Engineer: A tryptophan marks one end of this site on CEF1, a eukaryotic pre-mRNA-splicing factor.

The target sequence is: MRVDNVVQNTEDEVLKAAIAKYGKNQWARISSLLVRKTPKQCKARWYEWLDPSIKKTEWSKTEDEKLLHLAKLMPTQWRTIAPIVGRTATQCLERYQKLLDEAEAKENEELGLAGPGDEAGPSADDVRRLRPGGDRP

The starting minibinder is: PSILKQMSSLGKEFTKENKDKVAELIKKYDIDEKQAEKLIEKYSDIAEKKFKKILKENGVSSKKSKALLKLFKRRFKRRLRAVFFFALQ

Here is the predicted structure of the unmutated complex.
């Protein structure tokens, strides 16, 4: 799928060139060079994706563990969490959501909700097995 | 689709697709953290009602439905809080 390696390069290249010319404090001027981008959108694009310092590698186990730990300690503080993990706040939010998917899947298995053959959801019997204090088999 | 897939899909529909919309809502109405918590609860109640309807349509017992609704609401609020507080920063 080599096409996905070329997606949207032209607008991003214009944005990067404009930032190199005008700096990071003239977003209105920068946005005037782009079609259908507001100053806020240009700024967000830079700080979320285009800044060369942004790590774009796959997330390591250490980074995942750190993110989950910090999200428990500081659940609303993405601005504080991001530099500690070494990723942008947007990257942290997106990764957190994926890690929640994995945690929920594990919880479903622990609760007996996940069937061996991808069933049409939990049955009444499956939920009955989840009862607390169950001395069931 | 399975009940577990419908549960997950409904939760993701409200949080993933609404990230930018939450940001616009916060800016438009100058929403603070207290107001965000109230909105999180309100949207959680709406999503819970939708999931309750799905459980009813699939013949899930009242007792099993109650357990699944508690699990759904906890998971949904956690995801929605992450998005709302991201947008508040």
């Amino acid at each position: 799928m080599r096409v996905d390696n070329v997606v949207q390069n032209t607008e991003d290249e214009v944005l990067k060139a404009a930032i190199a010319k005008y700096g990071k404090n003239q977003w209105a001027r920068i946005s005037s060079l782009l079609v259908r981008k507001t100053p806020k959108q240009c700024k967000a694009r830079w700080y979320e994706w285009l800044d060369p310092s942004i790590k774009k590698t796959e997330w390591s186990k250490t980074e995942d563990e750190k993110l989950l730990h910090l999200a428990k300690l500081m659940p609303t503080q993405w601005r504080t969490i991001a530099p500690i993990v070494g990723r942008t706040a947007t990257q942290c939010l997106e990764r957190y959501q994926k890690l929640l998917d994995e945690a929920e899947a594990k919880e479903n298995e622990e609760l007996g909700l996940a069937g061996p053959g991808d069933e049409a959801g939990p049955s009444a019997d499956d939920v009955r097995r989840l009862r607390p204090g169950g001395d069931r088999p | 689709p399975s009940i577990l897939k419908q549960m997950s899909s409904l939760g993701k529909e409200f949080t993933k697709e609404n990230k930018d919309k939450v940001a616009e809502l916060i800016k438009k109405y100058d929403i603070d953290e207290k107001q965000a918590e109230k909105l999180i609860e309100k949207y959680s109640d709406i999503a819970e009602k939708k999931f309750k309807k799905i459980l009813k349509e699939n013949g899930v017992s009242s007792k099993k439905s109650k357990a699944l609704l508690k699990l759904f609401k906890r998971r949904f609020k956690r995801r929605l809080r992450a998005v709302f507080f991201f947008a508040l920063q």

How do they fit together?

Analyst: Every structure and binding effect here comes from computation, with nothing measured. On the binder's third helix, F86 lies against target W78, A89, T90 and L93, while R74, R75, R78 and R79 face an acidic stretch made of target D101, E104 and E107. From the binder's first helix, L4 rests on target N108 and L113, and K12 pairs with target D101.

Engineer: The first trial is F76T, in the binder's third helix. What happens?

Analyst: Computed binding goes up. Neither side chain keeps a contact with the target, so the effect may be indirect. Binder S8 gains a hydrogen bond to target E104, and binder L4 gains a backbone bond to N108 and trades L113 for L111, while binder K19 loses its salt bridge to E94. This design becomes the parent, the best so far and the base for further mutations.

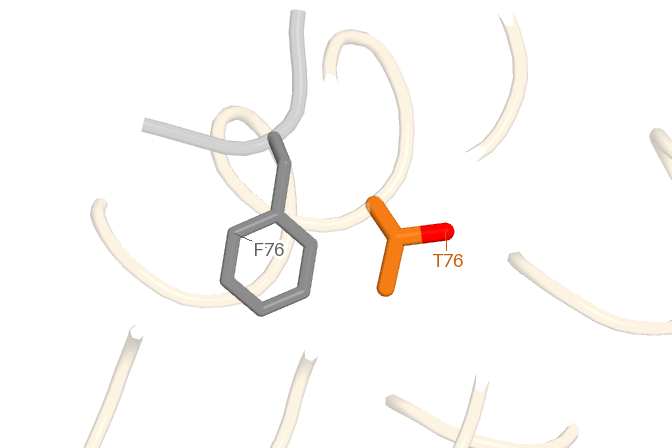
F76T, with no target residue near enough to draw; close-ups show the old side chain in gray, the new one in orange and target residues in blue. The close-ups each come from a single predicted structure, whose polar contacts are dashed; a bond that most other predictions lack is treated as absent in the text.

Engineer: What about K5E, R75N and R81L together?

Analyst: A large predicted loss, with no reliable placement of the binder. In the parent, R75 forms salt bridges with target E104 and E107 and a hydrogen bond with N108, whereas K5 and R81 only graze the target. That makes R75N the likeliest cause, though the trial doesn't isolate it.

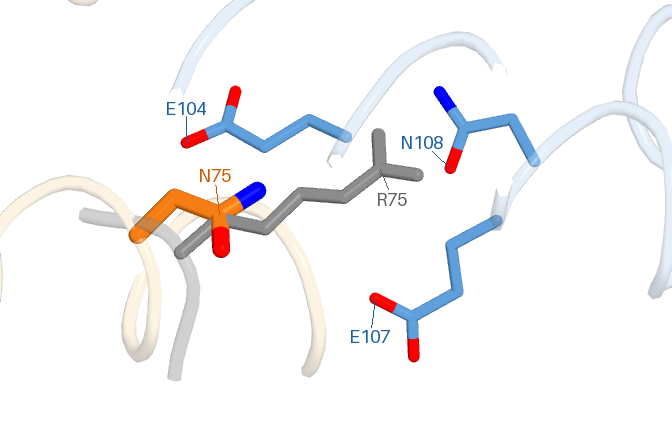
R75N with target E104, E107 and N108.

Engineer: And K64R, R75A and R78Y, all in the third helix?

Analyst: Computed binding drops sharply, and again no dependable pose emerges. The parent's K64 touches target E119 and G121, and its R78 meets Y96 and L100. Removing two arginines beside an acidic surface plausibly hurts, but the mutations can't be separated.

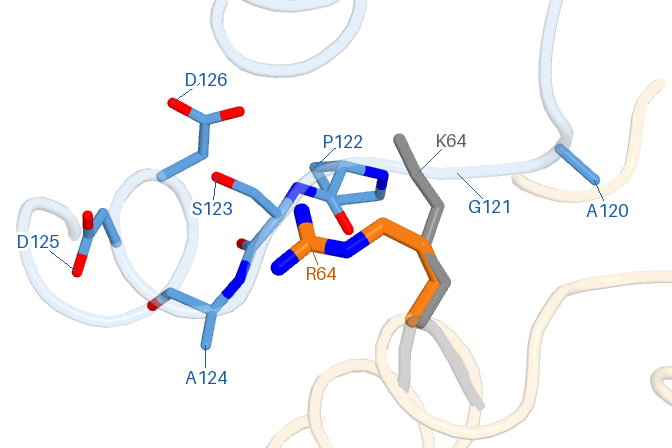
K64R laid onto the parent's pose, with target residues A120 through D126.

Engineer: How do L4G, R81L and F85G fare?

Analyst: They give a predicted gain. The binder shifts, and G4 keeps the backbone hydrogen bond to target N108 while adding one to the backbone of L113, perhaps because glycine lets the chains approach closely. Binder L68 also settles on L113. In the third helix, L81 packs against target T76, which arginine only brushed, and G85 gives up most of phenylalanine's contact there. No mutation can take the credit from this trial alone. All three join F76T in the new parent.

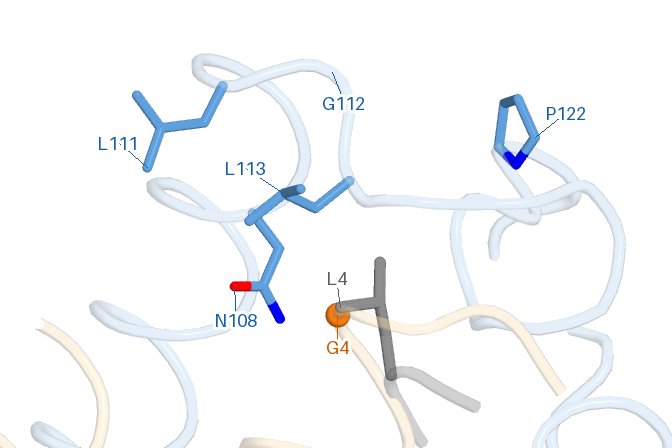
L4G with target N108, L111, G112, L113 and P122.

Engineer: What does D30G do, in a binder loop?

Analyst: Computed binding is essentially unchanged. Neither residue has a lasting contact with the target, which fits that result. The parent keeps D30.

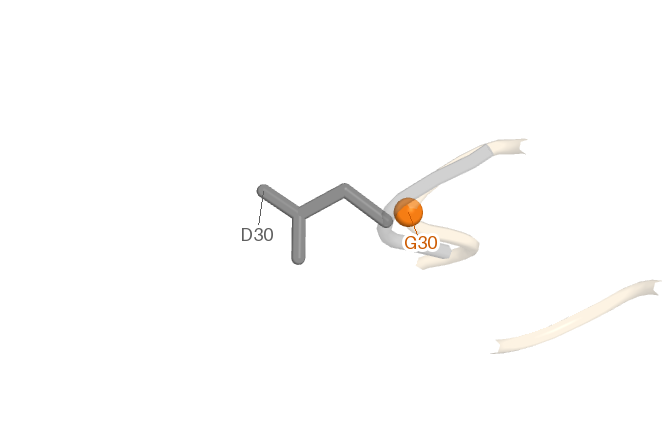
D30G, with no target residue close enough to show.

Engineer: Suppose G4A, K5N and G85S come together.

Analyst: The predicted loss is large. Binder S85 makes hydrogen bonds to target W78 and the P75 backbone, but the pose moves. A4 touches target L113 without either of glycine's backbone bonds, and N5 has no stable partner. Binder S8 also loses target E104, and L81 leaves T76. The new polar contacts apparently don't repay those losses.

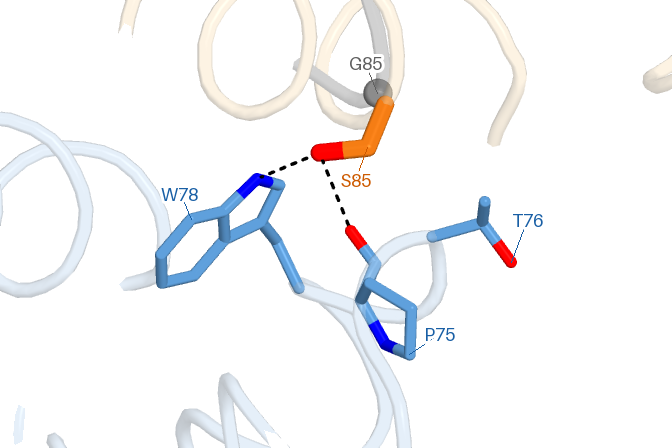
G85S with target P75, T76 and W78.

Engineer: What comes of I3W, R79F and L81F?

Analyst: Computed binding goes far down. Binder R79 lies against target L100 and forms salt bridges with D101 and E104. Phenylalanine touches Q97 and L100 but has no charge to offer, and binder R75 loses its E104 bridge too. Meanwhile W3 meets target E119 instead of L113, and F81 only skims P75 and T76. Lost charge pairing is a plausible cause among several changes.

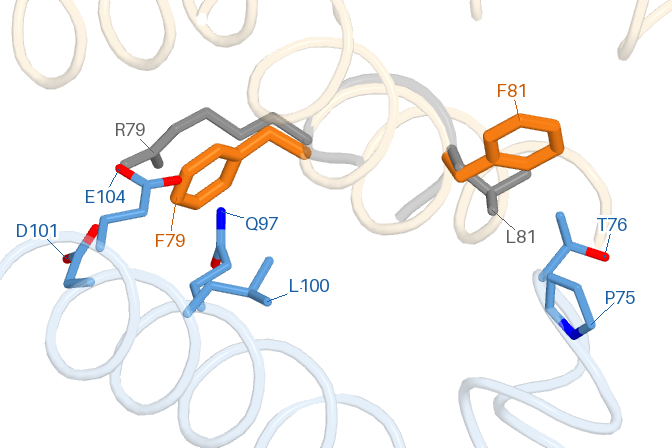
R79F and L81F with target P75, T76, Q97, L100, D101 and E104, the parent laid onto the new pose.

Engineer: And R79I alone?

Analyst: A predicted loss. Isoleucine packs against target Q97 and L100, and binder V83 gains contact with Q97, but the bridges to D101 and E104 vanish, as does the one from binder R75 to E104. Nonpolar contact seems to replace only part of what arginine does.

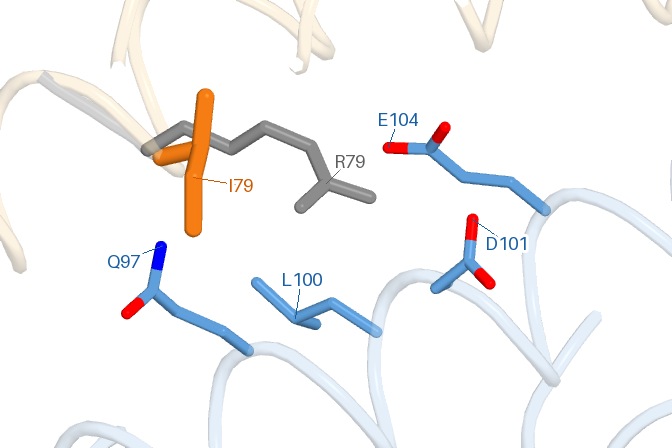
R79I with target Q97, L100, D101 and E104.

Engineer: How does R75Y compare with the parent?

Analyst: Computed binding goes down. Tyrosine spreads over target L100, A103, E104 and E107 and hydrogen-bonds to E107, but it cannot form arginine's salt bridges. The binder shifts, and G4 and S8 in its first helix lose hydrogen bonds to the target. Touching more residues need not make a better interface.

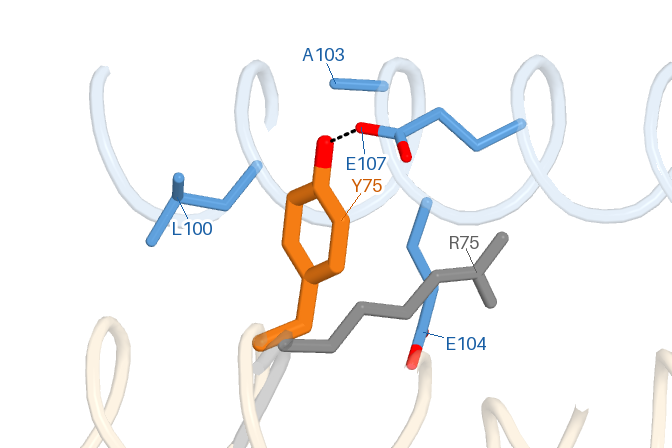
R75Y with target L100, A103, E104 and E107, the parent laid onto the new pose.

Engineer: What about S8H, R75N and R79I?

Analyst: That trial brings a large predicted loss and no trustworthy pose. In the parent, S8, R75 and R79 all converge on target E104, the serine through a hydrogen bond and the arginines through salt bridges. Replacing them together probably dismantles that network.

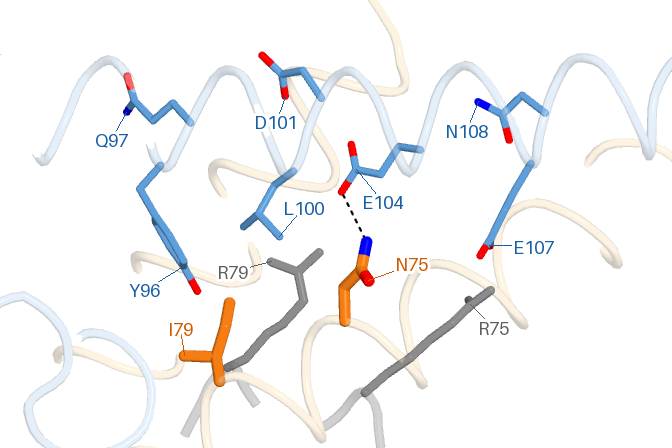
R79I and R75N with target Y96, Q97, L100, D101, E104, E107 and N108.

Engineer: What does R75V do by itself?

Analyst: It lowers computed binding. Valine still touches target E104, but it is short and nonpolar, and the salt bridges and the bond to N108 are gone. As with tyrosine, the pose shifts, binder M7 comes against target E104 and N108, and G4 and S8 lose hydrogen bonds. This suggests that R75 also helps keep the first helix in register with the target.

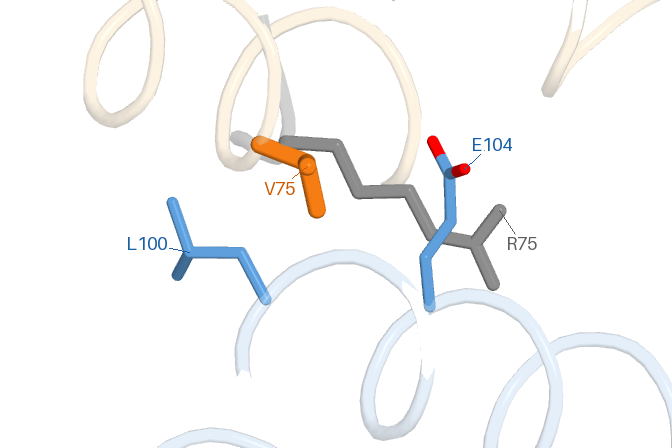
R75V with target L100 and E104, the parent laid onto the new pose.

Engineer: And G85F, which restores the starting residue?

Analyst: The result is a predicted loss. Phenylalanine packs against target T76, where glycine hardly reaches T76 or W78, so the contacts don't explain it. The trial does isolate this position, suggesting that F85G contributes to the earlier predicted gain.

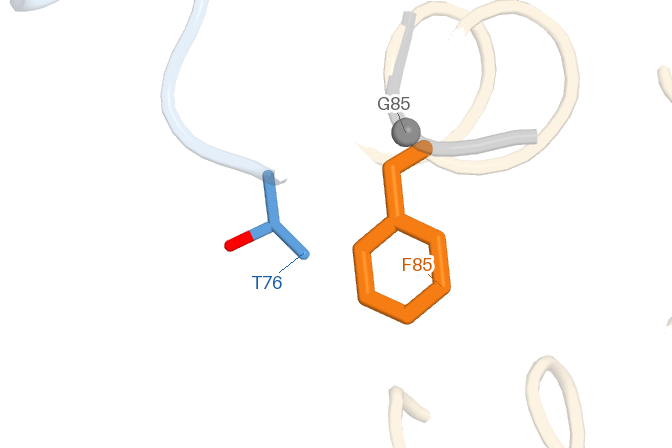
G85F with target T76, the parent laid onto the new pose.

Engineer: How does R79Y turn out?

Analyst: Computed binding falls steeply. Tyrosine lies against target Q97, L100 and E104 and even hydrogen-bonds to D101. Yet this position's salt bridges disappear, and so does the bridge from binder R75 to E104. A neutral hydrogen-bond donor appears to be a poor substitute for a positive charge here.

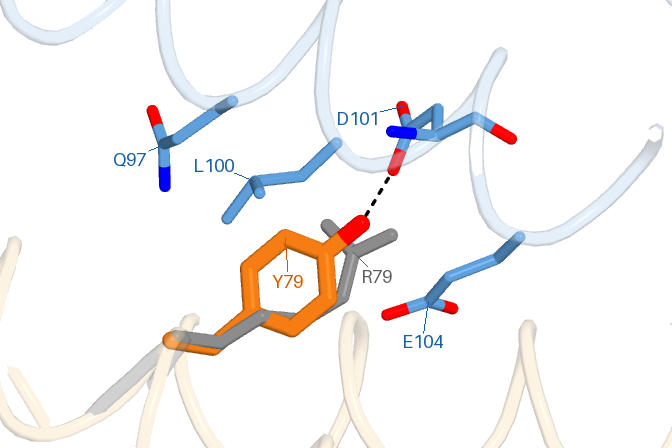
R79Y with target Q97, L100, D101 and E104.

Engineer: Take L81W, A82F and Q89I, toward the binder's C-terminus.

Analyst: Together they cause a large predicted loss. W81 reaches beyond target T76 to P132, G133 and G134. F82 covers target L93, Y96, Q97 and L100 but lacks alanine's backbone bond to W78. I89 meets target W78, A89 and L93, while binder F86 loses W78, A89 and T90 as the pose moves. The new hydrophobic side chains may crowd F86 out of its patch.

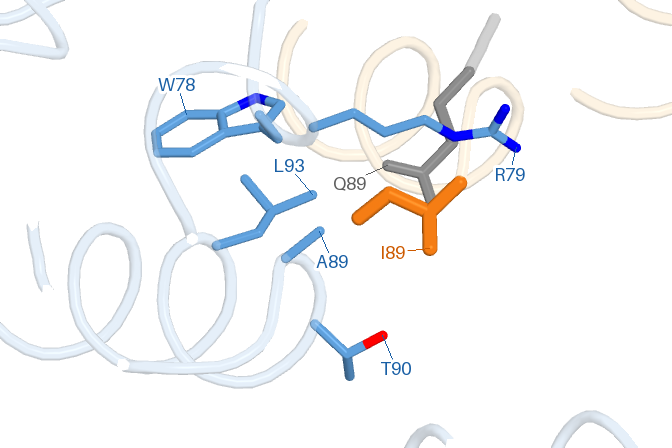
Q89I with target W78, R79, A89, T90 and L93, the parent laid onto the new pose.

Engineer: What follows from K5Y, A82L and V83Q?

Analyst: Computed binding declines. Y5 gains packing against target D118, and Q83, like valine, is only marginally in contact. L82 still touches target Y96 but loses the backbone bond to W78, and binder R79 comes off L100. Both larger residues tried at binder position 82 lose that bond, hinting at limited room, though neither is tested alone.

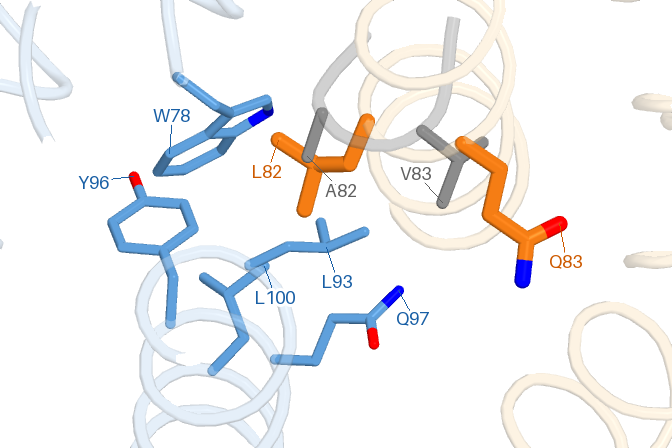
A82L and V83Q with target W78, L93, Y96, Q97 and L100.

Engineer: What is the effect of R79A?

Analyst: A large loss is predicted. Alanine keeps neither the packing on target L100 nor the salt bridges. Binder R78 picks up target E104, but S8 and R75 lose their bonds to it. Isoleucine's milder loss may reflect its retained packing, although tyrosine shows that packing alone is no guarantee.

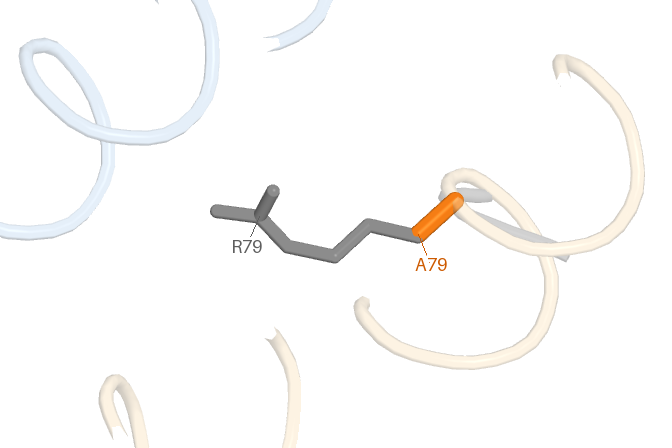
R79A, the parent laid onto the new pose, with no target residue near enough to draw.

Engineer: And S8H, K27L and R75E?

Analyst: Computed binding goes down a long way, and the binder has no convincing pose. The parent's K27 makes no regular target contact, so suspicion falls on the other mutations. R75E would put a negative charge beside target E104 and E107, and S8H replaces a small partner of E104 and N108 with a bulky ring.

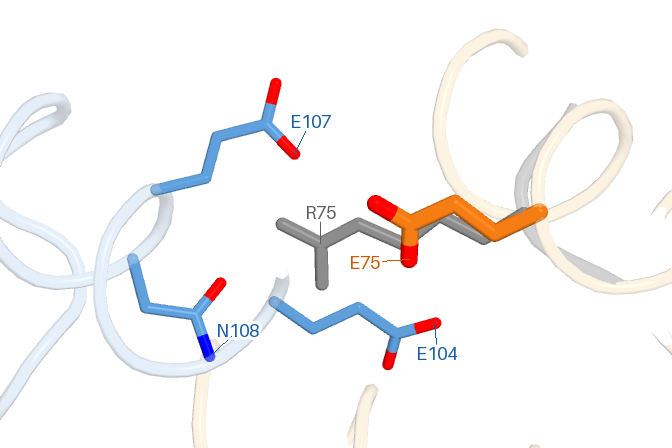
R75E laid onto the parent's pose, with target E104, E107 and N108.

Engineer: What about K27E, L68M and R75Q?

Analyst: They produce a predicted loss. Q75 hydrogen-bonds to target E107 and N108 but forms no salt bridges. M68 touches target L111 instead of L113, and E27 stays out of the interface. The binder shifts, gaining contacts near its N-terminus but losing the links from G4, S8 and K12 to target N108, E104 and D101, respectively. This resembles the single mutations of R75, so the missing charge may again matter.

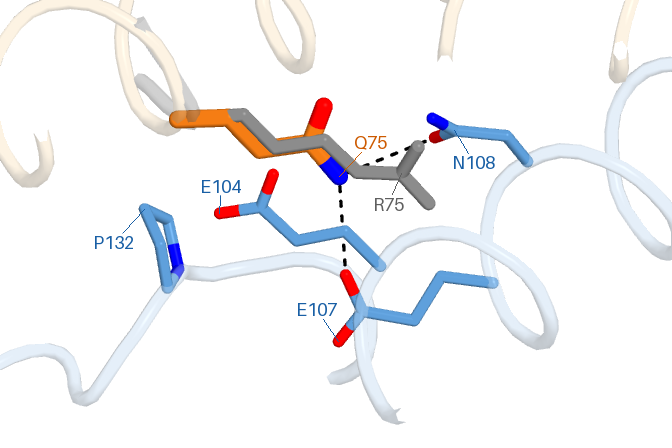
R75Q with target E104, E107, N108 and P132, the parent laid onto the new pose.

Engineer: Which design is best overall?

Analyst: The parent carrying L4G, F76T, R81L and F85G, which shows a large predicted gain over the start and a confidently modelled interface.

Its sequence is: PSIGKQMSSLGKEFTKENKDKVAELIKKYDIDEKQAEKLIEKYSDIAEKKFKKILKENGVSSKKSKALLKLFKRRTKRRLLAVFGFALQ

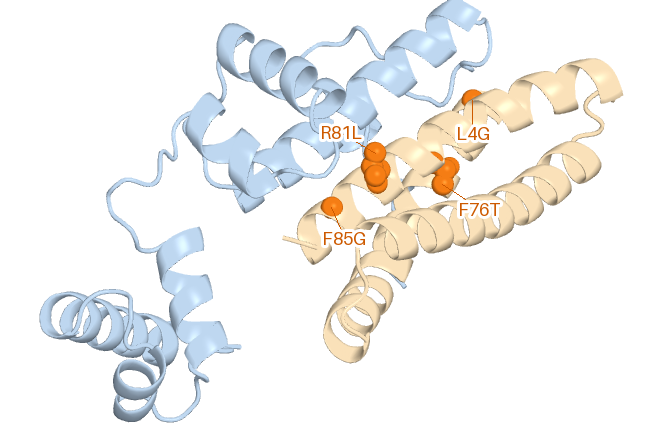
The whole final complex, with the target in pale blue, the binder in pale orange and side chains that differ from the start as orange spheres.

Engineer: So what does this target want from a binder?

Analyst: The predictions most clearly favor long, positive side chains facing its acidic helix: binder R75 for target E104 and E107, and binder R79 for D101 and E104, with its stem against L100. In the binder's first helix, a small polar S8 and a positive K12 extend that network, while G4 makes backbone bonds to target N108 and L113.

At the other end, the favored design has an aromatic F86 against target W78 and L93, a small A82 beside Y96, a nonpolar L81 on T76, and Q89 bonded to the backbone of target R79. Support for these and the first-helix residues comes only from contacts and combined mutations. Single mutations favor glycine over phenylalanine at binder position 85, and threonine over phenylalanine at 76.

The predictions argue against neutralizing either key arginine, even with a residue that touches more of the target, and more tentatively against adding bulk at binder positions 4, 8 and 82.